# An antibody Fv against a Novispirillum itersonii ABM domain

The target is an ABM domain-containing protein from Novispirillum itersonii: MDPVAHAVELSTFRARAGVSPAEIETAYTRIRQEYMPRQPGVIRHDWFCRADGVWVDLLVADSLAAAHQACAGWFDHPATQALMALMEPGSPQMGFWVPGPMPEFLTGG

The starting Fv, numbered sequentially along VH and along VL: VH: QVQLVQSGAEVKKPGSSVKVSCKASGYTFTDYMVHWVRQAPGQGLEWMGWIYPGNGHTQYNEKFKGRVTITADKSTSTAYMELSSLRSEDTAVYYCARIPNLHFYWGQGTTVTVSS VL: DIQMTQSPSSLSASVGDRVTITCKASQNGGSAVAWYQQKPGKAPKSLISSPSSRASGVPSRFSGSGSGTDFTLTISSLQPEDFATYFCQQFGLLTTTFGQGTKVEIK

Folding the sequences together gives this model.
Amino acid sequence: MDPVAHAVELSTFRARAGVSPAEIETAYTRIRQEYMPRQPGVIRHDWFCRADGVWVDLLVADSLAAAHQACAGWFDHPATQALMALMEPGSPQMGFWVPGPMPEFLTGG
Amino acid sequence: QVQLVQSGAEVKKPGSSVKVSCKASGYTFTDYMVHWVRQAPGQGLEWMGWIYPGNGHTQYNEKFKGRVTITADKSTSTAYMELSSLRSEDTAVYYCARIPNLHFYWGQGTTVTVSS
Amino acid sequence: DIQMTQSPSSLSASVGDRVTITCKASQNGGSAVAWYQQKPGKAPKSLISSPSSRASGVPSRFSGSGSGTDFTLTISSLQPEDFATYFCQQFGLLTTTFGQGTKVEIK
């Protein structure tokens, strides 16, 4: 069985003052319905809220190129624009990851 | 099809204000941010801020915070940028734009000249 | 804010040359980078977004590449209409910044 090379894009942000969690959920639901189905290679897209109000946006794709493409198109769609307008300026952070090698100390030498 | 049409050139004195308009057509105005970008003579492009007309939220480049106000009128599909306390360094062409992306949508530019 | 450092600031080239322009971001804002062409007295024209997708009507001789902090615009065979100033732009963290521009001149 070949391991599928996956890529992960993870973003965090805070909502602007006065923006409710329901507004963020509505925006994400729209993205799930209108944007993500048209993105080649996206396996899943999920979002989470931490108790202190930080949102996490997780995108899993079948390649780094697919993750980059989905993120590139993000800035030119009504659903994603709606979400971006709810974010507190200066709060967004993002990163891209690929599967890491297994640490040698876990293999028993 | 998508058009951003800006108001005409302005000549202003130092210390005054200028308000540039940007009328959008050919798309749903409330769906996309409108950005303002300026270009001084012989210089590069400098981002000033954006507004999301759908809810009125804005973000400004810190360089201009306190001097720039960006607004939108949904009923006329028009965005506005007002820059106050003008200085000679504010002489530039001011653009509204629907950026960033593959769809080119820049206004034609508005020349603002600040001179005594 | 993410600073964009574009190089070179100018270059001279002949029709048919391969031209390469680079931009380096001060921090990773994702692949949210675009490239623009501007001719004197005109508004900028979109060429490439994110970082390799060509805008509608842009010839295939224009290509973009890169990820993270390092991005490149390539013109594979320069044409007479390509003599212009080119800008990169990043937009990945809700703010936007432009590189200072690269003027491509006829040799």

All structures and binding effects here come from computation, not from measurement.

## CDR-H3, CDR-H2 and CDR-L1

Step 1. What does VH H103N do to binding?

Prediction: Binding is essentially unaltered, and the starting design remains the baseline. In CDR-H3, VH H103 rests against target D76 and hydrogen-bonds to it, whereas asparagine only grazes it. That hydrogen bond therefore seems dispensable.

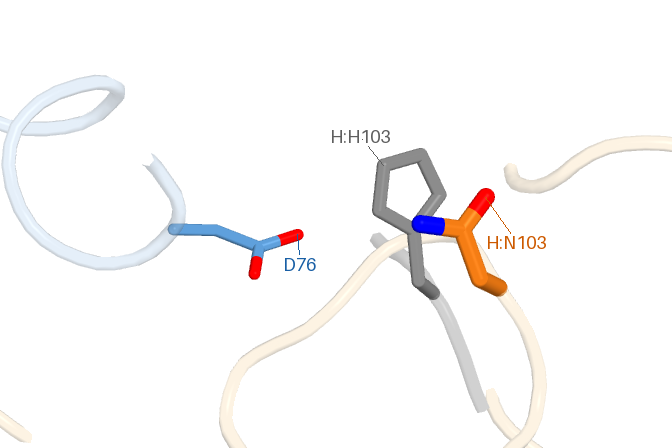
VH H103N beside target D76, with the old side chain gray, the new one orange and the target blue. The close-ups each come from a single predicted structure, whose polar contacts are dashed; the text follows the consensus of the predictions, so the two can differ.

Step 2. Are VH Y52F, VL G30S and VL S31N together an upgrade or a downgrade?

Prediction: An upgrade, and all three enter the baseline. VH F52, in CDR-H2, keeps tyrosine's contacts with target Q81, A82 and A85, while VH W50 and H57 also reach A85. In CDR-L1, VL S30 meets target F75, where glycine only brushed M94 and F96. VL N31 stays against target H68 without serine's hydrogen bond. Closer packing may explain the gain, but no single substitution can take the credit.

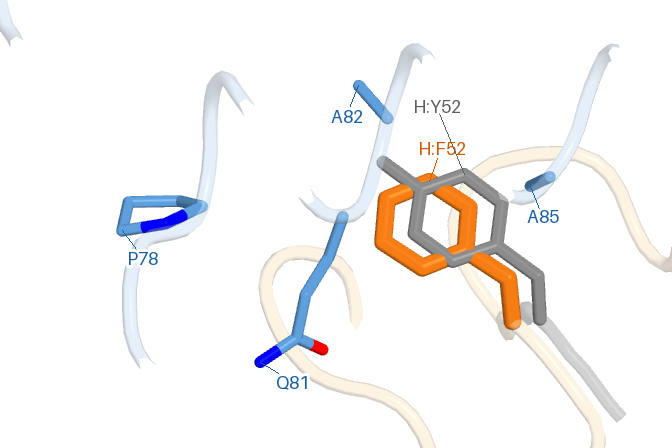
VH Y52F with target P78, Q81, A82 and A85.

Step 3. Is binding lost with VL G29D?

Prediction: No, it is preserved, and the baseline stands. Glycine skims target M94 and F96, and aspartate skims only M94. This position probably lies too far out for the added charge to matter.

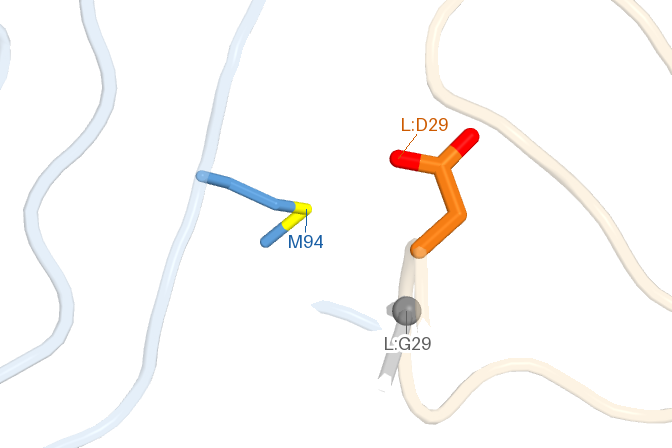
VL G29D near target M94.

Step 4. How does binding respond to VH L102M?

Prediction: It stays about the same, so leucine remains. This CDR-H3 leucine lies against target A72 and F75. Methionine lies against A72 and G73, while VH I99 picks up F75. One nonpolar arrangement appears to replace another of similar value.

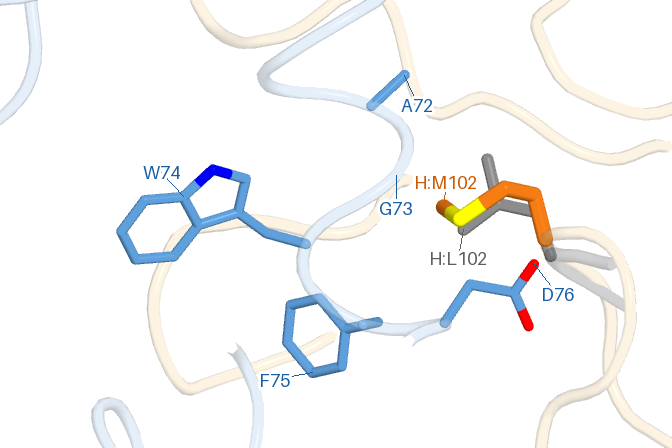
VH L102M with target A72, G73, W74, F75 and D76.

## The surfaces around target A85 and F75

Step 5. Is VH F52P an upgrade or a downgrade?

Prediction: A large downgrade, and it is discarded. Phenylalanine covers target Q81, A82 and A85, where small alanines leave room for a ring to lie against the helix. Proline hardly reaches A85. The lost coverage is a likely cause, and proline may also distort CDR-H2.

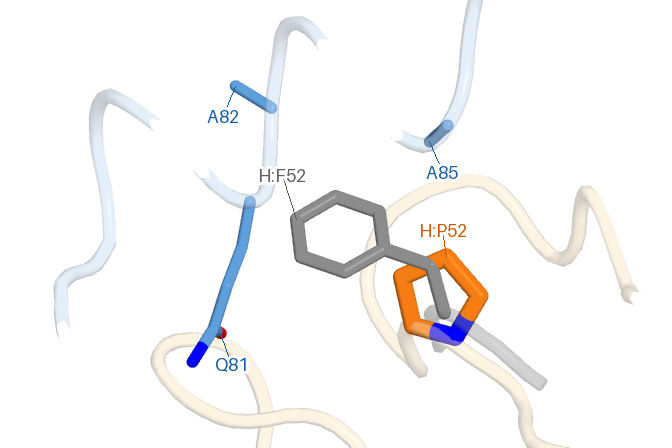
VH F52P with target Q81, A82 and A85.

Step 6. Is binding lost with VL S30I?

Prediction: No, it holds about level, and serine stays. Isoleucine gives up target F75 for glancing contact with H68 and F96, and VL A32 also leaves F75. Serine's contact with that ring is apparently not essential.

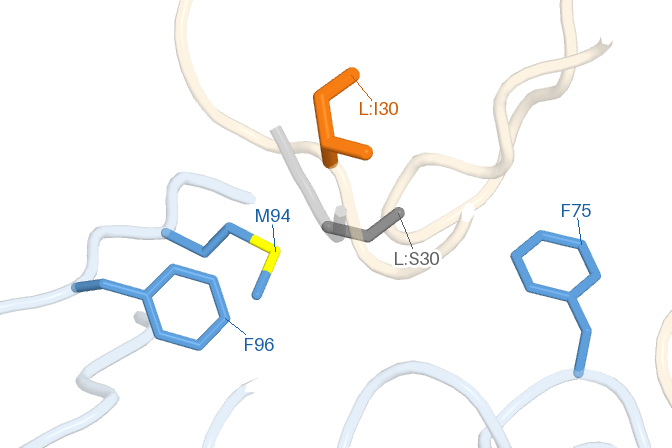
VL S30I with target F75, M94 and F96.

Step 7. What happens to binding with VH F52I?

Prediction: It is greatly reduced, so phenylalanine stays. Isoleucine keeps target Q81 but loses A82 and A85. The Fv shifts, bringing VH M33 and H35 onto target F75 and breaking the backbone hydrogen bond from VH T58 to target R16. Taken with proline, this suggests that the site needs a broad, flat ring and that being hydrophobic is not enough.

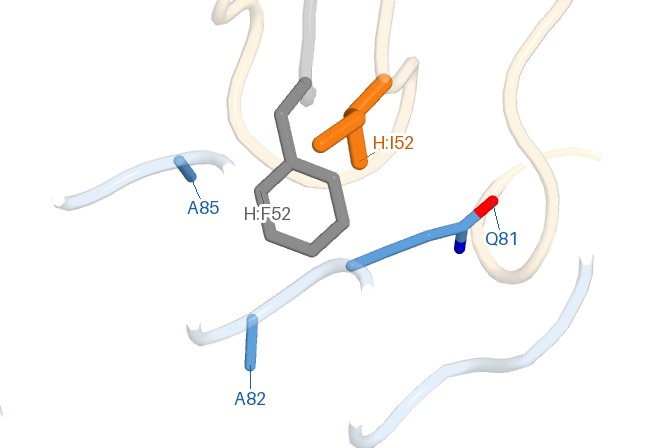
VH F52I with target Q81, A82 and A85.

Step 8. Is VL F91V an upgrade or a downgrade?

Prediction: A downgrade, and the baseline is unchanged. Both side chains at this CDR-L3 position touch target F75, but valine offers less surface and no aromatic pairing. VL L93 also slips away from target Q93 and M94, so the ring may help support its own loop.

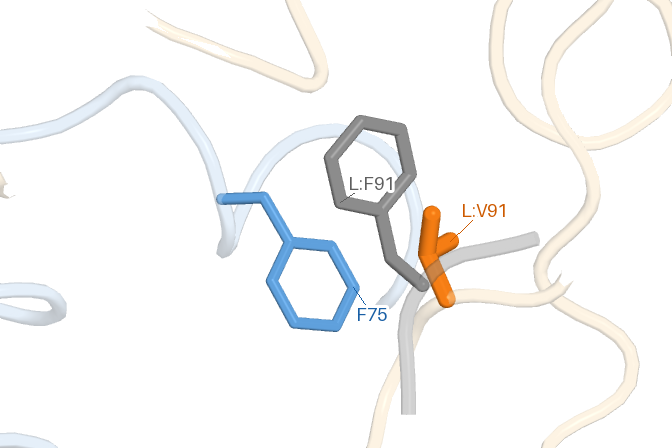
VL F91V against target F75.

## The loops facing target H68, D76 and P92

Step 9. Is binding lost with VH L102F, VL N31F and VL L94R together?

Prediction: Yes, it declines sharply, and none is kept. VH F102 trades leucine's contacts with target A72 and F75 for a backbone hydrogen bond to D76. VL F31 moves from target H68 to C71, W74, F75 and M94. VL R94 hydrogen-bonds to the backbone of target G90 and P92 but abandons M84 and M87. Placing a charge by those methionines may be costly, though the three effects cannot be separated.

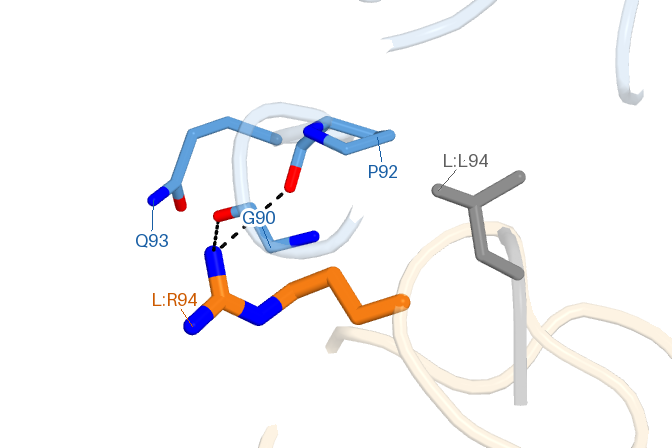
VL L94R with target G90, P92 and Q93, the old binder overlaid on the new pose.

Step 10. What do VH Y32V, H57D and L102N together do to binding?

Prediction: They reduce it, and all are dropped. In CDR-H1, VH V32 loses tyrosine's contact with target P78. VH D57 forms a salt bridge with target R16 but leaves A85. VH N102 exchanges nonpolar contact with target A72 and F75 for hydrogen bonds involving A72 and D76. The new polar bonds, which must compete with water, may not repay the lost packing, but the blame cannot be assigned.

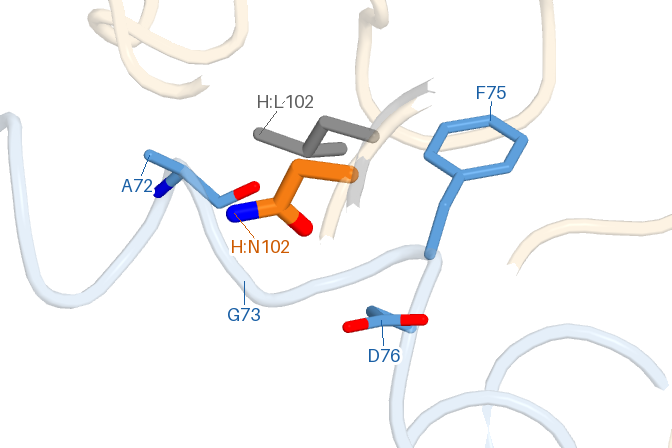
VH L102N with target A72, G73, F75 and D76.

Step 11. Is VL S30E an upgrade or a downgrade?

Prediction: A downgrade, so serine remains. Glutamate leaves target F75 and lies against M94. Isoleucine also left F75, with no clear penalty, so the likelier problem is a carboxylate beside a nonpolar surface.

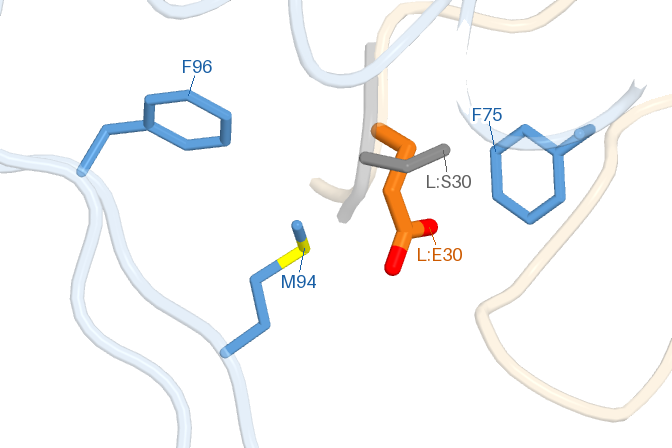
VL S30E with target F75, M94 and F96.

Step 12. Is binding lost with VL N31S?

Prediction: No, it is preserved, and the baseline keeps asparagine. The restored serine has no consistent target contact, whereas asparagine touches H68. This suggests that the gain in step 2 owes more to VH Y52F, VL G30S or both.

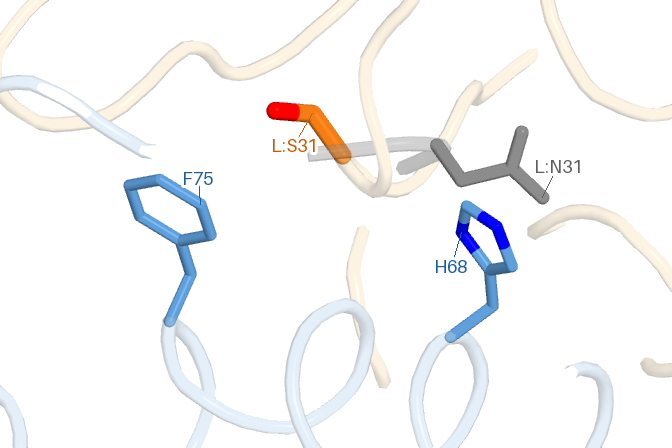
VL N31S with target H68 and F75.

Step 13. How does binding respond to VL L94F?

Prediction: It is reduced, and leucine stays. Leucine sits among target M84, M87 and P92. Phenylalanine keeps M87 and P92 and extends along the loop to E88 and P89, but misses M84, as arginine did. The compact, branched side chain seems to fit this patch better.

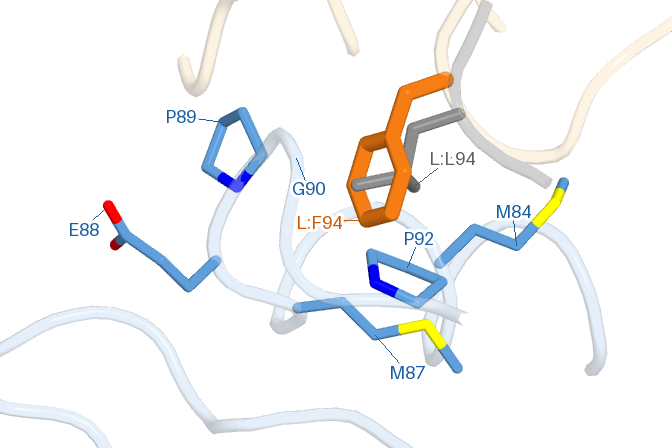
VL L94F with target M84, M87, E88, P89, G90 and P92.

## CDR-L3 and CDR-H3 near target F75 and D76

Step 14. Is VL G92E an upgrade or a downgrade?

Prediction: An upgrade, and it joins the baseline. Glycine and glutamate both only graze target F75, while VH H57 loses target A85 and VL L93 loses target Q93. The contacts do not explain the gain, though replacing glycine might steady CDR-L3.

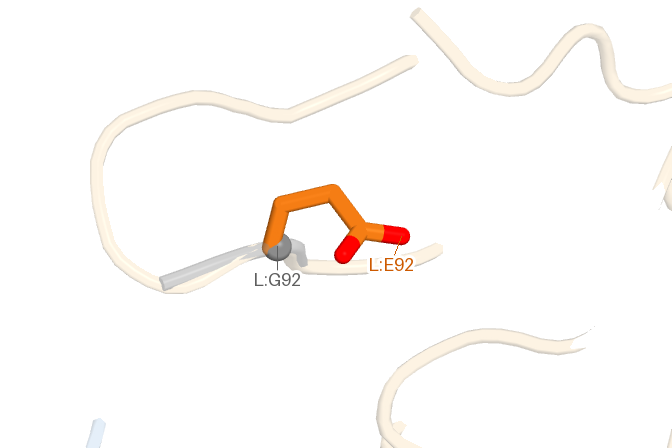
VL G92E, with no target residue close enough to be drawn.

Step 15. Is binding lost with VH N101K?

Prediction: Yes, it declines, so asparagine is retained. Both residues make only marginal contact with target D76, and lysine forms no salt bridge. The contacts leave the loss unexplained, but a nearby acid evidently does not guarantee an ion pair.

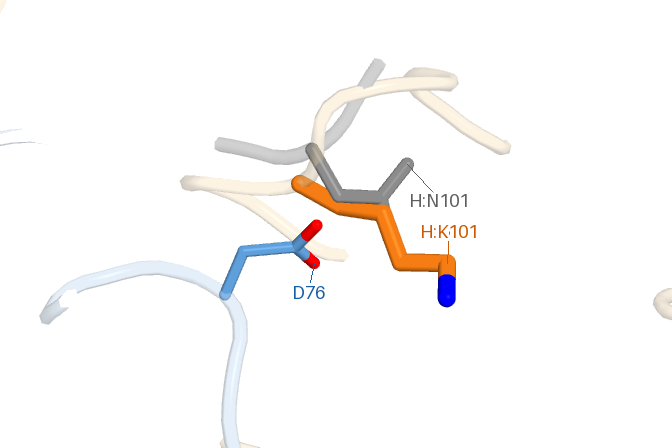
VH N101K near target D76.

Step 16. What does VH P100L do to binding?

Prediction: It enhances binding and is carried into the baseline. Leucine, like proline, scarcely touches target D76. Elsewhere, VH R98 gains a salt bridge to D76, and VH Y32 gains target H77 and Q81. The benefit looks indirect, perhaps because CDR-H3 settles differently without proline's backbone constraint.

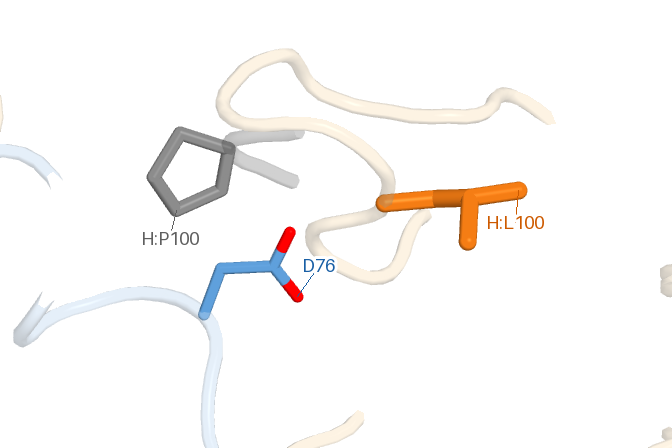
VH P100L near target D76, the old binder overlaid on the new pose.

Step 17. Is VH L100S an upgrade or a downgrade?

Prediction: Neither; it is a sideways move, and leucine stays. Serine has the same faint contact with target D76. Since a small polar residue does about as well, the previous gain probably comes from removing proline.

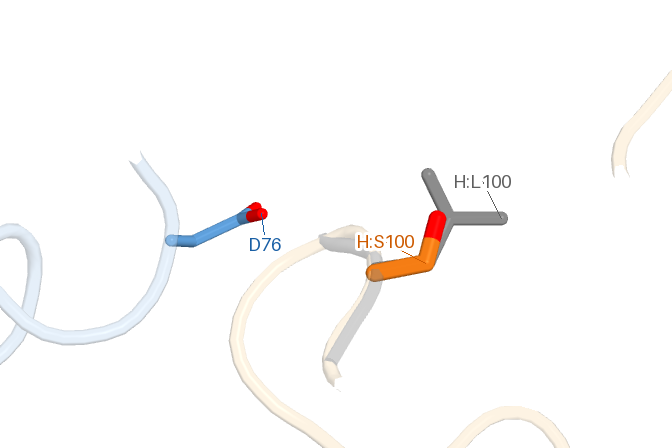
VH L100S near target D76.

## The interface as a whole

The best design carries VH Y52F and P100L with VL G30S, S31N and G92E. It is predicted to bind far better than the start, and its interface is modelled with confidence.

Its sequence is: VH: QVQLVQSGAEVKKPGSSVKVSCKASGYTFTDYMVHWVRQAPGQGLEWMGWIFPGNGHTQYNEKFKGRVTITADKSTSTAYMELSSLRSEDTAVYYCARILNLHFYWGQGTTVTVSS VL: DIQMTQSPSSLSASVGDRVTITCKASQNGSNAVAWYQQKPGKAPKSLISSPSSRASGVPSRFSGSGSGTDFTLTISSLQPEDFATYFCQQFELLTTTFGQGTKVEIK

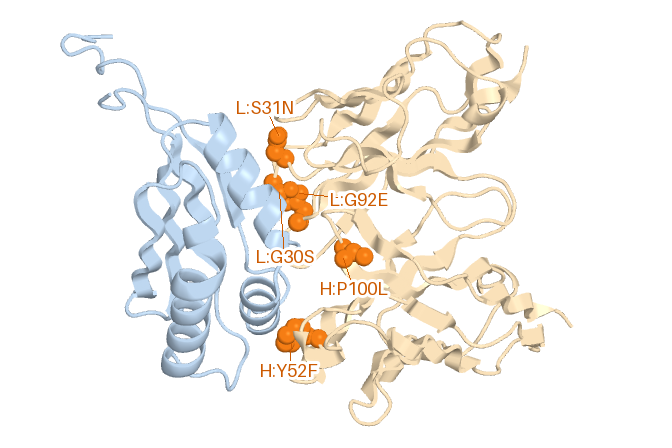
The final complex, with the target pale blue, the binder pale orange and the side chains that differ from the start as orange spheres.

What does this target want from a binder? The predictions favor well-fitted nonpolar side chains on its helices: an aromatic ring at VH 52 over target Q81, A82 and A85, phenylalanine at VL 91 against target F75, and leucine at VL 94 among target M84, M87 and P92. VH Y32 and M33 extend the coverage from target H77 to A85, although neither is tested alone.

Polar contacts flank this core in the model. VH R98 forms a salt bridge with target D76, the backbone of VH N101 and L102 hydrogen-bonds to the same residue, and the VH T58 backbone holds target R16. The predictions also favor glutamate over glycine at VL 92 and, by inference, a residue other than proline at VH 100. They tolerate the single substitutions tried at VH 102, VH 103, VL 29 and VL 31.

They argue against replacing the rings at VH 52 or VL 91 with smaller aliphatic residues, enlarging VL 94, or placing glutamate at VL 30 or lysine at VH 101. Extra hydrogen bonds and salt bridges are not favored in the combinations where they come at the expense of nonpolar packing.